# Tuning a nanobody against a DUF739 family protein

Target, a DUF739 family protein or possibly one domain of it: MVQDMEFNYAQLRGFIIEHFGNIRNFSKFLGIGTTAVYERLGNKVPFTQREIDKVANQAIDRPLTADEVSALFFTHKVRKTV

Starting binder, a 122-residue nanobody (VHH): QVQLVESGGGLVQAGGSLRLSCAASGSGFRILEMGWYRQAPGKQRELVAVIFSDGYPYYADSVEGRSTISSDNAKNTVYLQLSSLKPEDTAVYYCNAQVQWLEDPDDEGDYWGQGTQVTVSS

A model of the two together, with the target as the first chain:
Amino acid sequence: MVQDMEFNYAQLRGFIIEHFGNIRNFSKFLGIGTTAVYERLGNKVPFTQREIDKVANQAIDRPLTADEVSALFFTHKVRKTV
Amino acid sequence: QVQLVESGGGLVQAGGSLRLSCAASGSGFRILEMGWYRQAPGKQRELVAVIFSDGYPYYADSVEGRSTISSDNAKNTVYLQLSSLKPEDTAVYYCNAQVQWLEDPDDEGDYWGQGTQVTVSS
Repeated sequence: MVQDMEFNYAQLRGFIIEHFGNIRNFSKFLGIGTTAVYERLGNKVPFTQREIDKVANQAIDRPLTADEVSALFFTHKVRKTV
Repeated sequence: QVQLVESGGGLVQAGGSLRLSCAASGSGFRILEMGWYRQAPGKQRELVAVIFSDGYPYYADSVEGRSTISSDNAKNTVYLQLSSLKPEDTAVYYCNAQVQWLEDPDDEGDYWGQGTQVTVSS
């Protein structure tokens, strides 16, 4: 049985709008292009550990908790088993 | 450059509905996201809704359940359907678009419409 480890980024999308205003500002914060951000949100390319760490420690004026990081980056999509 | 053309504002009775439209004119760019903000007299401008270029919507709490944002990417157009309108929804509604220029993808822009008045009467 093949397990599909795709992530649900709904909470990250909200976080981006709330704290950065738009994808453009978030992409500049990460140091990657807007296309690269959309590739990550669409599960085509994973977020790197550096990118996740940057969000966790620098996106707002406090470090995110482990639960917050998990919610933003590691929420799994609900998938029907084949 | 990019010009945003808004339509659909006006006077409506409480409980009614309106559909706002915003088309981005010009060429040589792609839309990264589009959205609607509003500003009531004496208040700060607030987010209403955003649609990402992949069609994913995000709504402010104040309009969740009473609004639907959608897009027609072929026409670079975003729509906001407002329903169950209340007098407190009275505001100038502004369209926003974030764009990326095809000739230079690192060249990105933030554009705003002139605003369209929505007035909800009892």

Numbering runs sequentially along each chain, with no antibody scheme. The site combines target helix residues, including A10, R13, G14, I17, I23, R24, T34 and Y38, with the loop residues G21 and N22. The binder's CDR2 covers the area around R13, I17 and Y38, helped by framework L47. CDR1 meets N22, I23, T34 and Y38, while CDR3 lies toward N22, R24 and T34.

All structures and binding outcomes here come from computation, and none has been measured. Each variant is compared with the parent sequence, meaning the best design up to that point.

## Variant 1: F52Y

Binder F52, in CDR2, nestles among target R13, I17, I23 and Y38. Against the parent sequence, F52Y is predicted to be far worse.

The variant yields no reliable binding pose. Tyrosine adds only a hydroxyl, but this largely hydrophobic spot probably has neither room nor a hydrogen-bond partner for it.

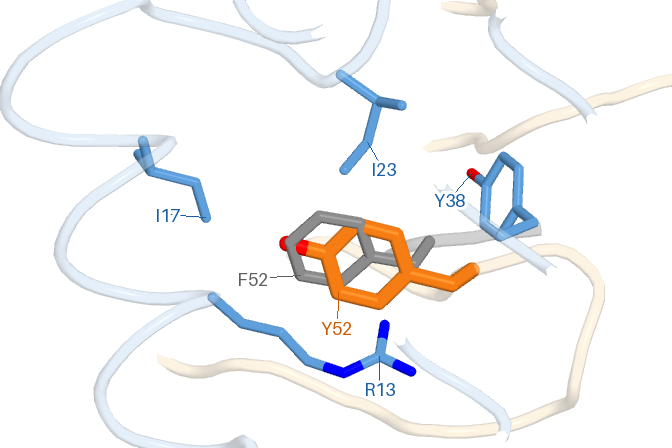
F52Y among target R13, I17, I23 and Y38, with the old side chain gray, the new one orange and target residues blue. These views use one predicted model apiece and draw its polar contacts as dashes; the discussion ignores those that don't recur across predictions.

## Variant 2: E108Q

Binder E108, in CDR3, rests against target R24 and hydrogen-bonds to T34. If E108Q is tested, it should come out about level with the parent sequence, which stays in place.

Q108 still touches R24 and bonds to it through its own backbone. The T34 bond goes, as do binder Q98's bonds to target N22 and R24. The negative charge seems dispensable.

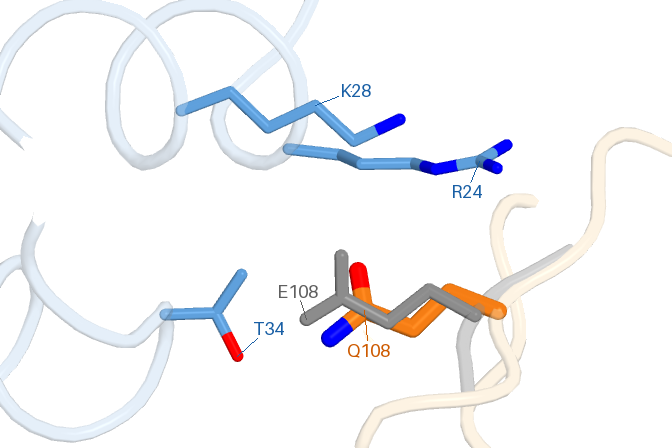
E108Q with target R24, K28 and T34.

## Variant 3: E108S

The same glutamate, bridging target R24 and T34, now becomes serine. Predicted affinity is essentially maintained, and the parent sequence is kept.

S108 touches R24 without bonding to T34. Binder V50 loses contact with target I17, and Q98 loses its R24 bond. Side-chain length apparently matters little at 108.

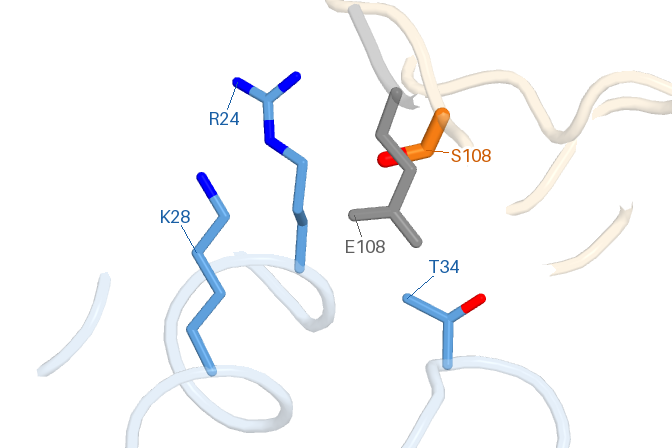
E108S beside target R24, K28 and T34.

## Variant 4: E108A

Alanine removes the polar group that binder E108 offers target T34. Grafting it onto the parent sequence leaves the modelled grip about unchanged, so it isn't adopted.

A108 still meets target R24, and binder Q98's bond to that arginine again disappears. Together, these substitutions suggest that neither the T34 bond from 108 nor the R24 bond from 98 is worth much.

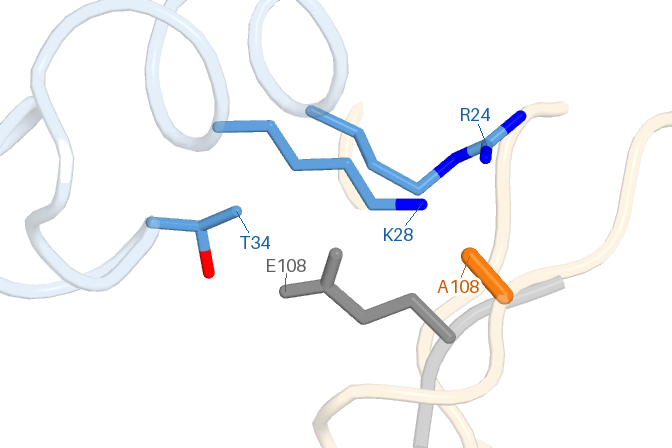
E108A near target R24, K28 and T34.

## Variant 5: Y58L

Binder Y58, in CDR2, lies over target G14 and I17 and hydrogen-bonds to E18. For Y58L, we'd expect stronger binding, and it becomes the parent sequence.

L58 trades those contacts for packing against target R13. In CDR3, the backbone of V99 gains a bond to target R24 while E108 comes away from it. Leucine may fit the aliphatic stem of R13 well enough to outweigh the lost E18 bond.

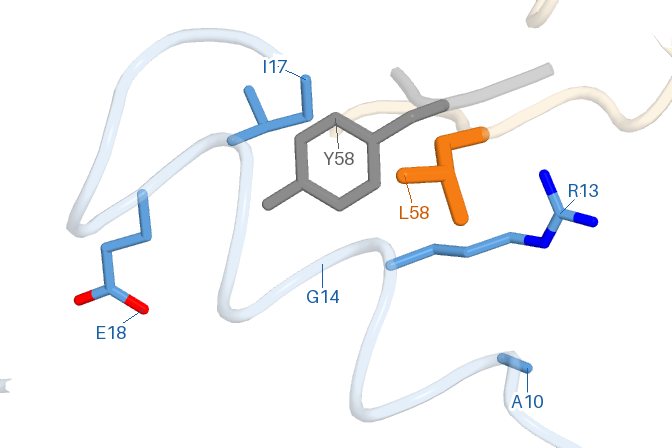
Y58L with target A10, R13, G14, I17 and E18.

## Variant 6: E33T

Binder E33, in CDR1, contacts target N22 and I23 and hydrogen-bonds to the I23 backbone. The prediction for E33T is worse than for the parent sequence.

T33 only grazes target I17 and N22. Nearby contacts reshuffle: binder L32 moves from target T34 to R24, Q98 bonds to the G21 backbone, and P105 replaces Q98 and V99 in bonding to R24. Threonine is probably too short to reach the I23 backbone.

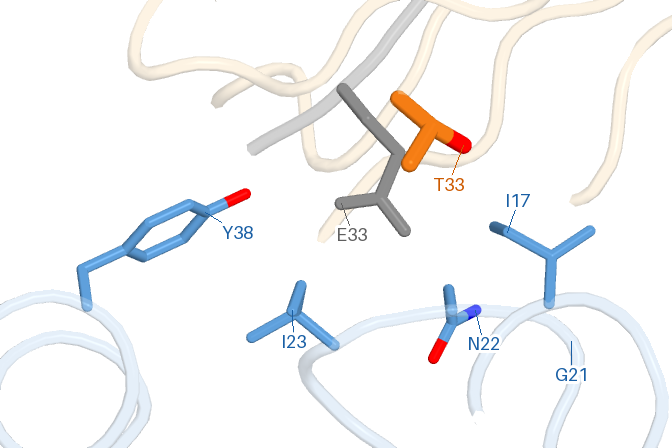
E33T with target I17, G21, N22, I23 and Y38.

## Variant 7: D106E

Binder D106, in CDR3, bonds to target K28 through its backbone. If D106E is tested, it should finish roughly even with the parent sequence, so D106 stays.

E106 merely brushes target R24, and the K28 bond is gone, along with binder Q98's bond to R24. These look like peripheral contacts that cost little to lose.

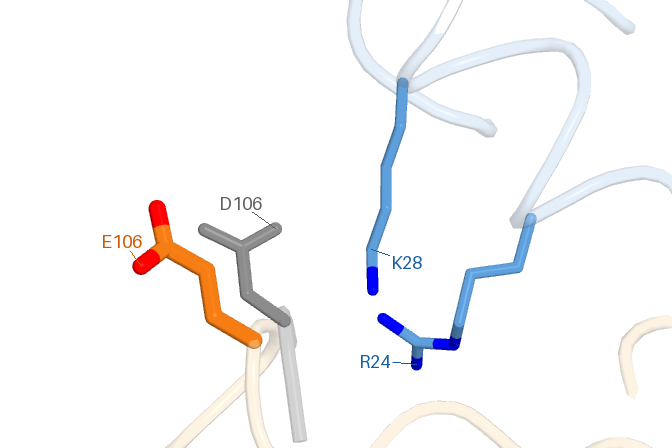
D106E near target R24 and K28.

## Variant 8: Y56N+D107L+G109K

Binder Y56, in CDR2, leans on target A10 and R13, while D107 and G109 in CDR3 hardly reach R24. The combined variant's predicted affinity drops sharply.

No dependable pose emerges. Losing the Y56 ring could uncover a useful packing surface, and CDR3 also turns more positive beside an arginine. The effects can't be separated.

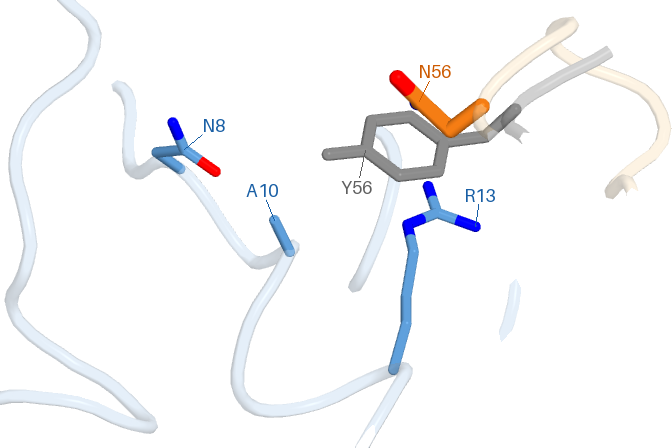
Y56N with target N8, A10 and R13.

## Variant 9: L32V+F52Y+L58P

Binder L32 touches target T34 and bonds to Y38 through its backbone, F52 sits among R13, I17, I23 and Y38, and L58 meets R13. Grafting all three mutations onto the parent sequence greatly loosens its predicted grip.

The complex has no well-defined pose. F52Y did that alone in variant 1, so we learn little about L32V or L58P.

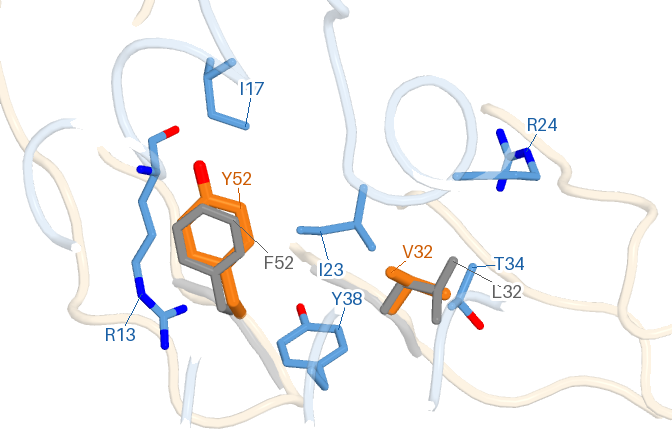
F52Y and L32V laid onto the earlier design's pose, with target R13, I17, I23, R24, T34 and Y38.

## Variant 10: L58D

Binder L58 rests on target R13, and aspartate puts a negative charge there. We'd expect L58D to bind far more weakly than the parent sequence.

No convincing pose forms, despite the apparent chance of a salt bridge. Leucine and tyrosine both supply nonpolar surface here, whereas a short carboxylate would probably be costly to bury near target G14 and I17.

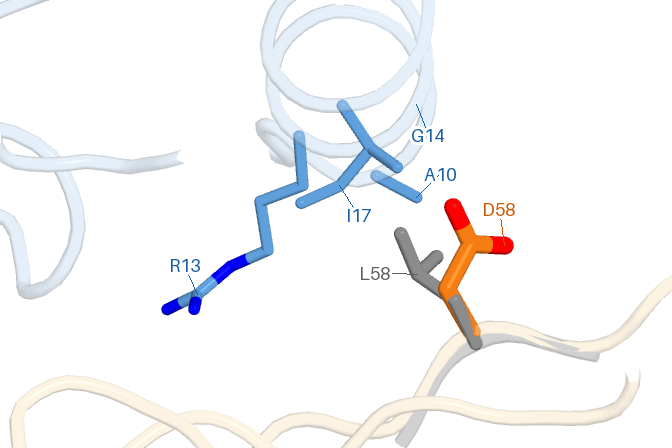
L58D laid onto the earlier design's pose, with target A10, R13, G14 and I17.

## Variant 11: Q98A

Binder Q98, in CDR3, touches target N22 and hydrogen-bonds to N22 and R24. Q98A is predicted to be better, and joins Y58L in the parent sequence.

A98 keeps the N22 contact without those bonds. Binder L32 now also touches target R24, and D107 takes over from V99 in making a backbone bond to it. Glutamine's bonds may never have repaid the cost of shedding water, and alanine may let the loops settle more comfortably.

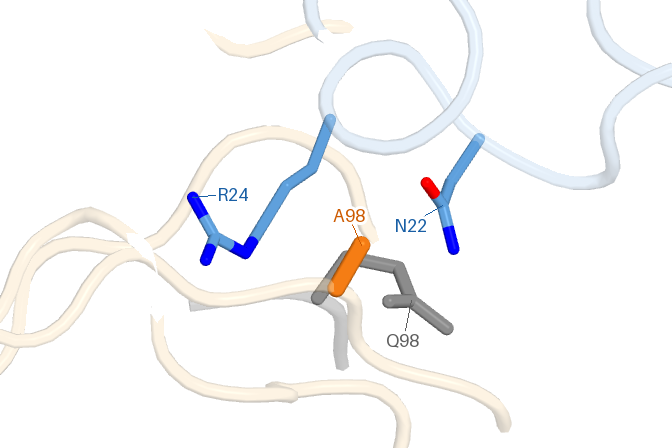
Q98A beside target N22 and R24.

## Variant 12: S53K

Binder S53, in CDR2, hydrogen-bonds to target Y38 through both backbone and side chain. If S53K is tested, it should land about level with the parent sequence, so it isn't retained here.

K53 keeps the backbone bond and lies against Y38, plausibly an even trade for the hydroxyl's bond. Binder E108 gains a salt bridge to target R24, while D107 loses its bond to R24 and R30 its bond to T34.

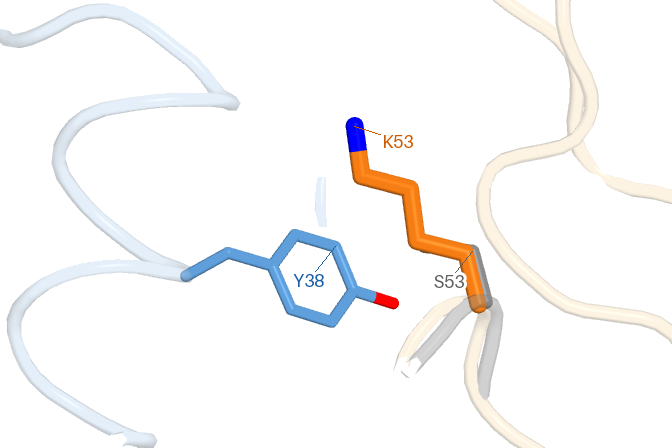
S53K next to target Y38.

## Variant 13: D106N+E108A+G109R

The backbone of binder D106 now bonds to target R24 and K28, while E108 and G109 just skim R24. With these mutations, computed affinity falls steeply.

N106 bonds to R24 and A108 touches it, but R109 finds no lasting partner. Binder Q100 lets go of target T34, and R30 loses its bond to T35. Making CDR3 more positive near R24 and K28 may be the problem, or replacing glycine may reshape the loop. E108A was neutral on an earlier parent sequence, but no mutation is isolated here.

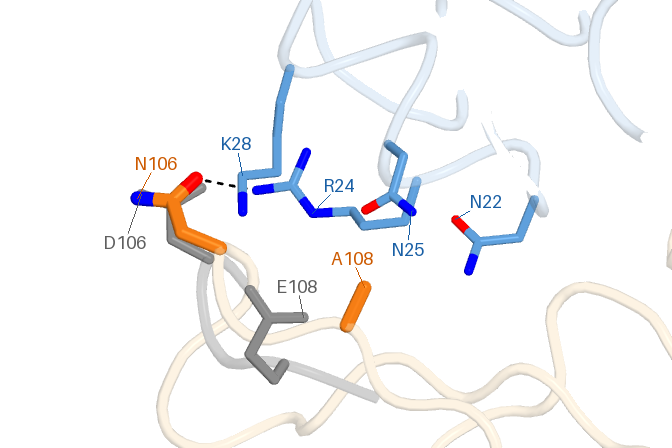
D106N and E108A with target N22, R24, N25 and K28.

## Variant 14: P57T

Binder P57, in CDR2, has no consistent contact with the target. Grafting P57T onto the parent sequence loosens its modelled grip.

T57 has no such contact either, so contacts don't explain the result. Proline may help hold its neighbors Y56 and L58 in position.

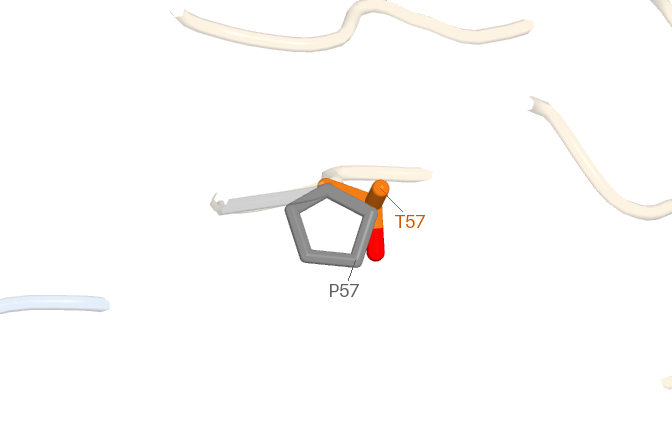
P57T, with no target residue close enough to be drawn.

## Variant 15: L32F

Binder L32, in CDR1, touches target R24 and T34, and its backbone bonds to Y38. For L32F, we'd expect much weaker binding than the parent sequence's.

F32 keeps the same partners, but binder Q100 loses its hold on target T34. D107 also loses its R24 bond, although E108 gains packing and a salt bridge there. The larger ring probably crowds CDR3.

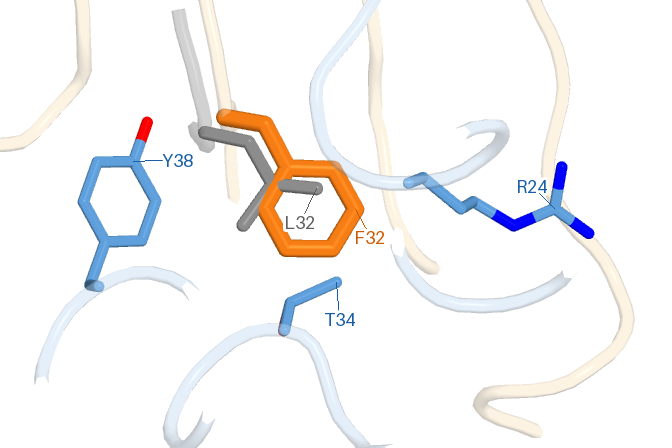
L32F with target R24, T34 and Y38.

## Variant 16: D107Y

Binder D107, in CDR3, bonds to target R24 through its backbone. D107Y is predicted to be about equivalent, leaving the parent sequence as it is.

Y107 makes only glancing contact with R24, while binder E108 forms a salt bridge with it. The arginine seems able to swap CDR3 partners at little cost.

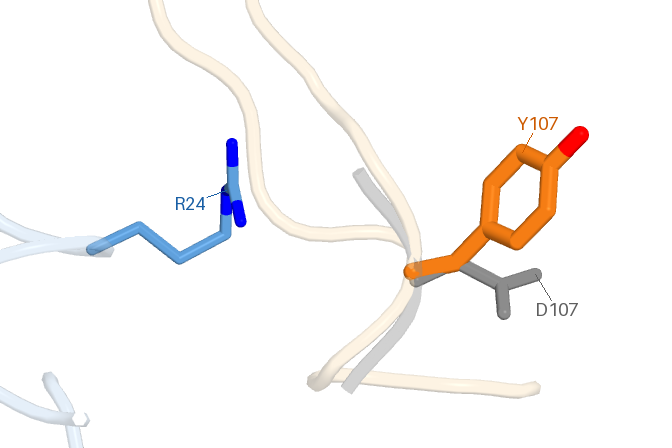
D107Y near target R24.

## Variant 17: F52Y

Binder F52 still sits among target R13, I17, I23 and Y38, now in a parent sequence carrying Y58L+Q98A. If F52Y is tested here, it should come out far behind.

Once more there is no reliable pose. The repeat on a different background suggests that the hydroxyl is a poor fit for the spot itself.

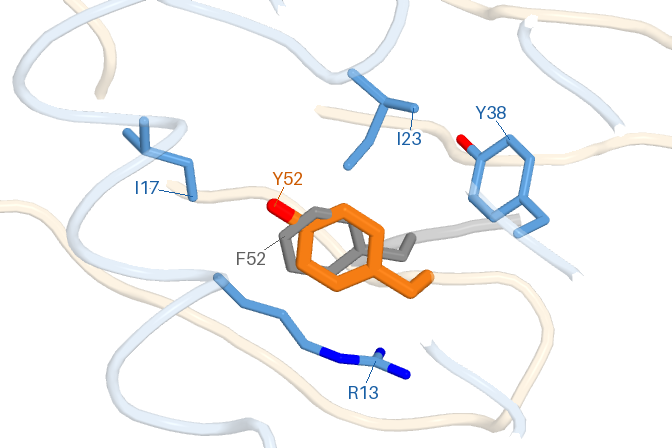
F52Y surrounded by target R13, I17, I23 and Y38.

## Variant 18: R30A+E33Q+S53K

Binder R30, in CDR1, hydrogen-bonds to target T34 and T35. E33 touches N22 and I23 and bonds to the I23 backbone, while S53 bonds to Y38. The combined variant's predicted affinity increases, and all three mutations are carried forward.

A30 makes no persistent contact, and K53 again lies against Y38 with its backbone bond intact. Q33 touches N22 and bonds to the backbones of both G21 and I23. Glutamine has glutamate's reach but can also donate a hydrogen bond, which may suit this loop. S53K alone was neutral and the others weren't tried singly, so credit belongs to the set.

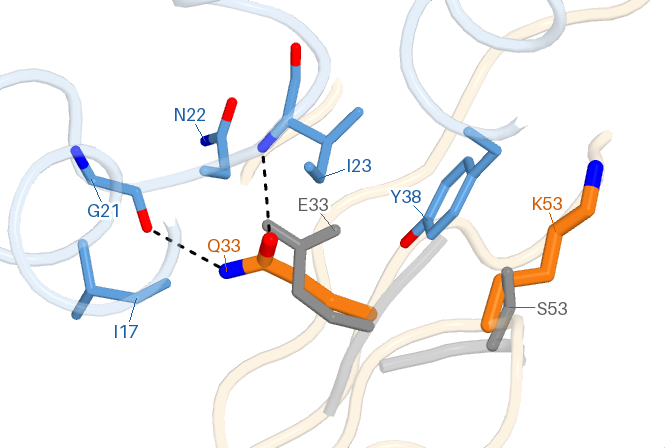
E33Q and S53K with target I17, G21, N22, I23 and Y38.

## The resulting design

The best design overall carries R30A+E33Q+S53K+Y58L+Q98A. It is predicted to bind far better than the starting nanobody, with a confidently modelled interface.

Final sequence: QVQLVESGGGLVQAGGSLRLSCAASGSGFAILQMGWYRQAPGKQRELVAVIFKDGYPLYADSVEGRSTISSDNAKNTVYLQLSSLKPEDTAVYYCNAAVQWLEDPDDEGDYWGQGTQVTVSS

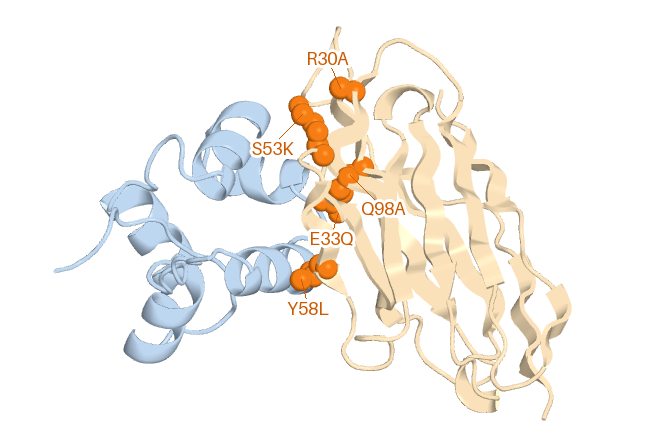
The whole final complex, with the target pale blue, the binder pale orange and side chains that differ from the start as orange spheres.

## What this target wants from a binder

The predictions favor nonpolar CDR2 side chains over target R13, I17, I23 and Y38: phenylalanine at binder position 52 and leucine at 58, with P57 preserved. Binder L47 and V50 cover target I17, Y56 covers A10 and R13, and D54 forms a salt bridge with R13, though none of these was tested alone.

Along target G21, N22 and I23, they favor a long polar side chain at binder 33 that reaches the backbone, and a small one at 98. Leucine suits 32, where it leaves Q100 in contact with target T34. Position 53 takes serine or lysine with its backbone bond to target Y38 intact, and 106 to 108 tolerate the single substitutions tried.

The predictions argue against tyrosine at binder 52, aspartate at 58, threonine at 33 or 57 and phenylalanine at 32. More tentatively, they disfavor making CDR3 much more positive near target R24 and K28. Fit appears to matter more than any individual peripheral hydrogen bond or salt bridge.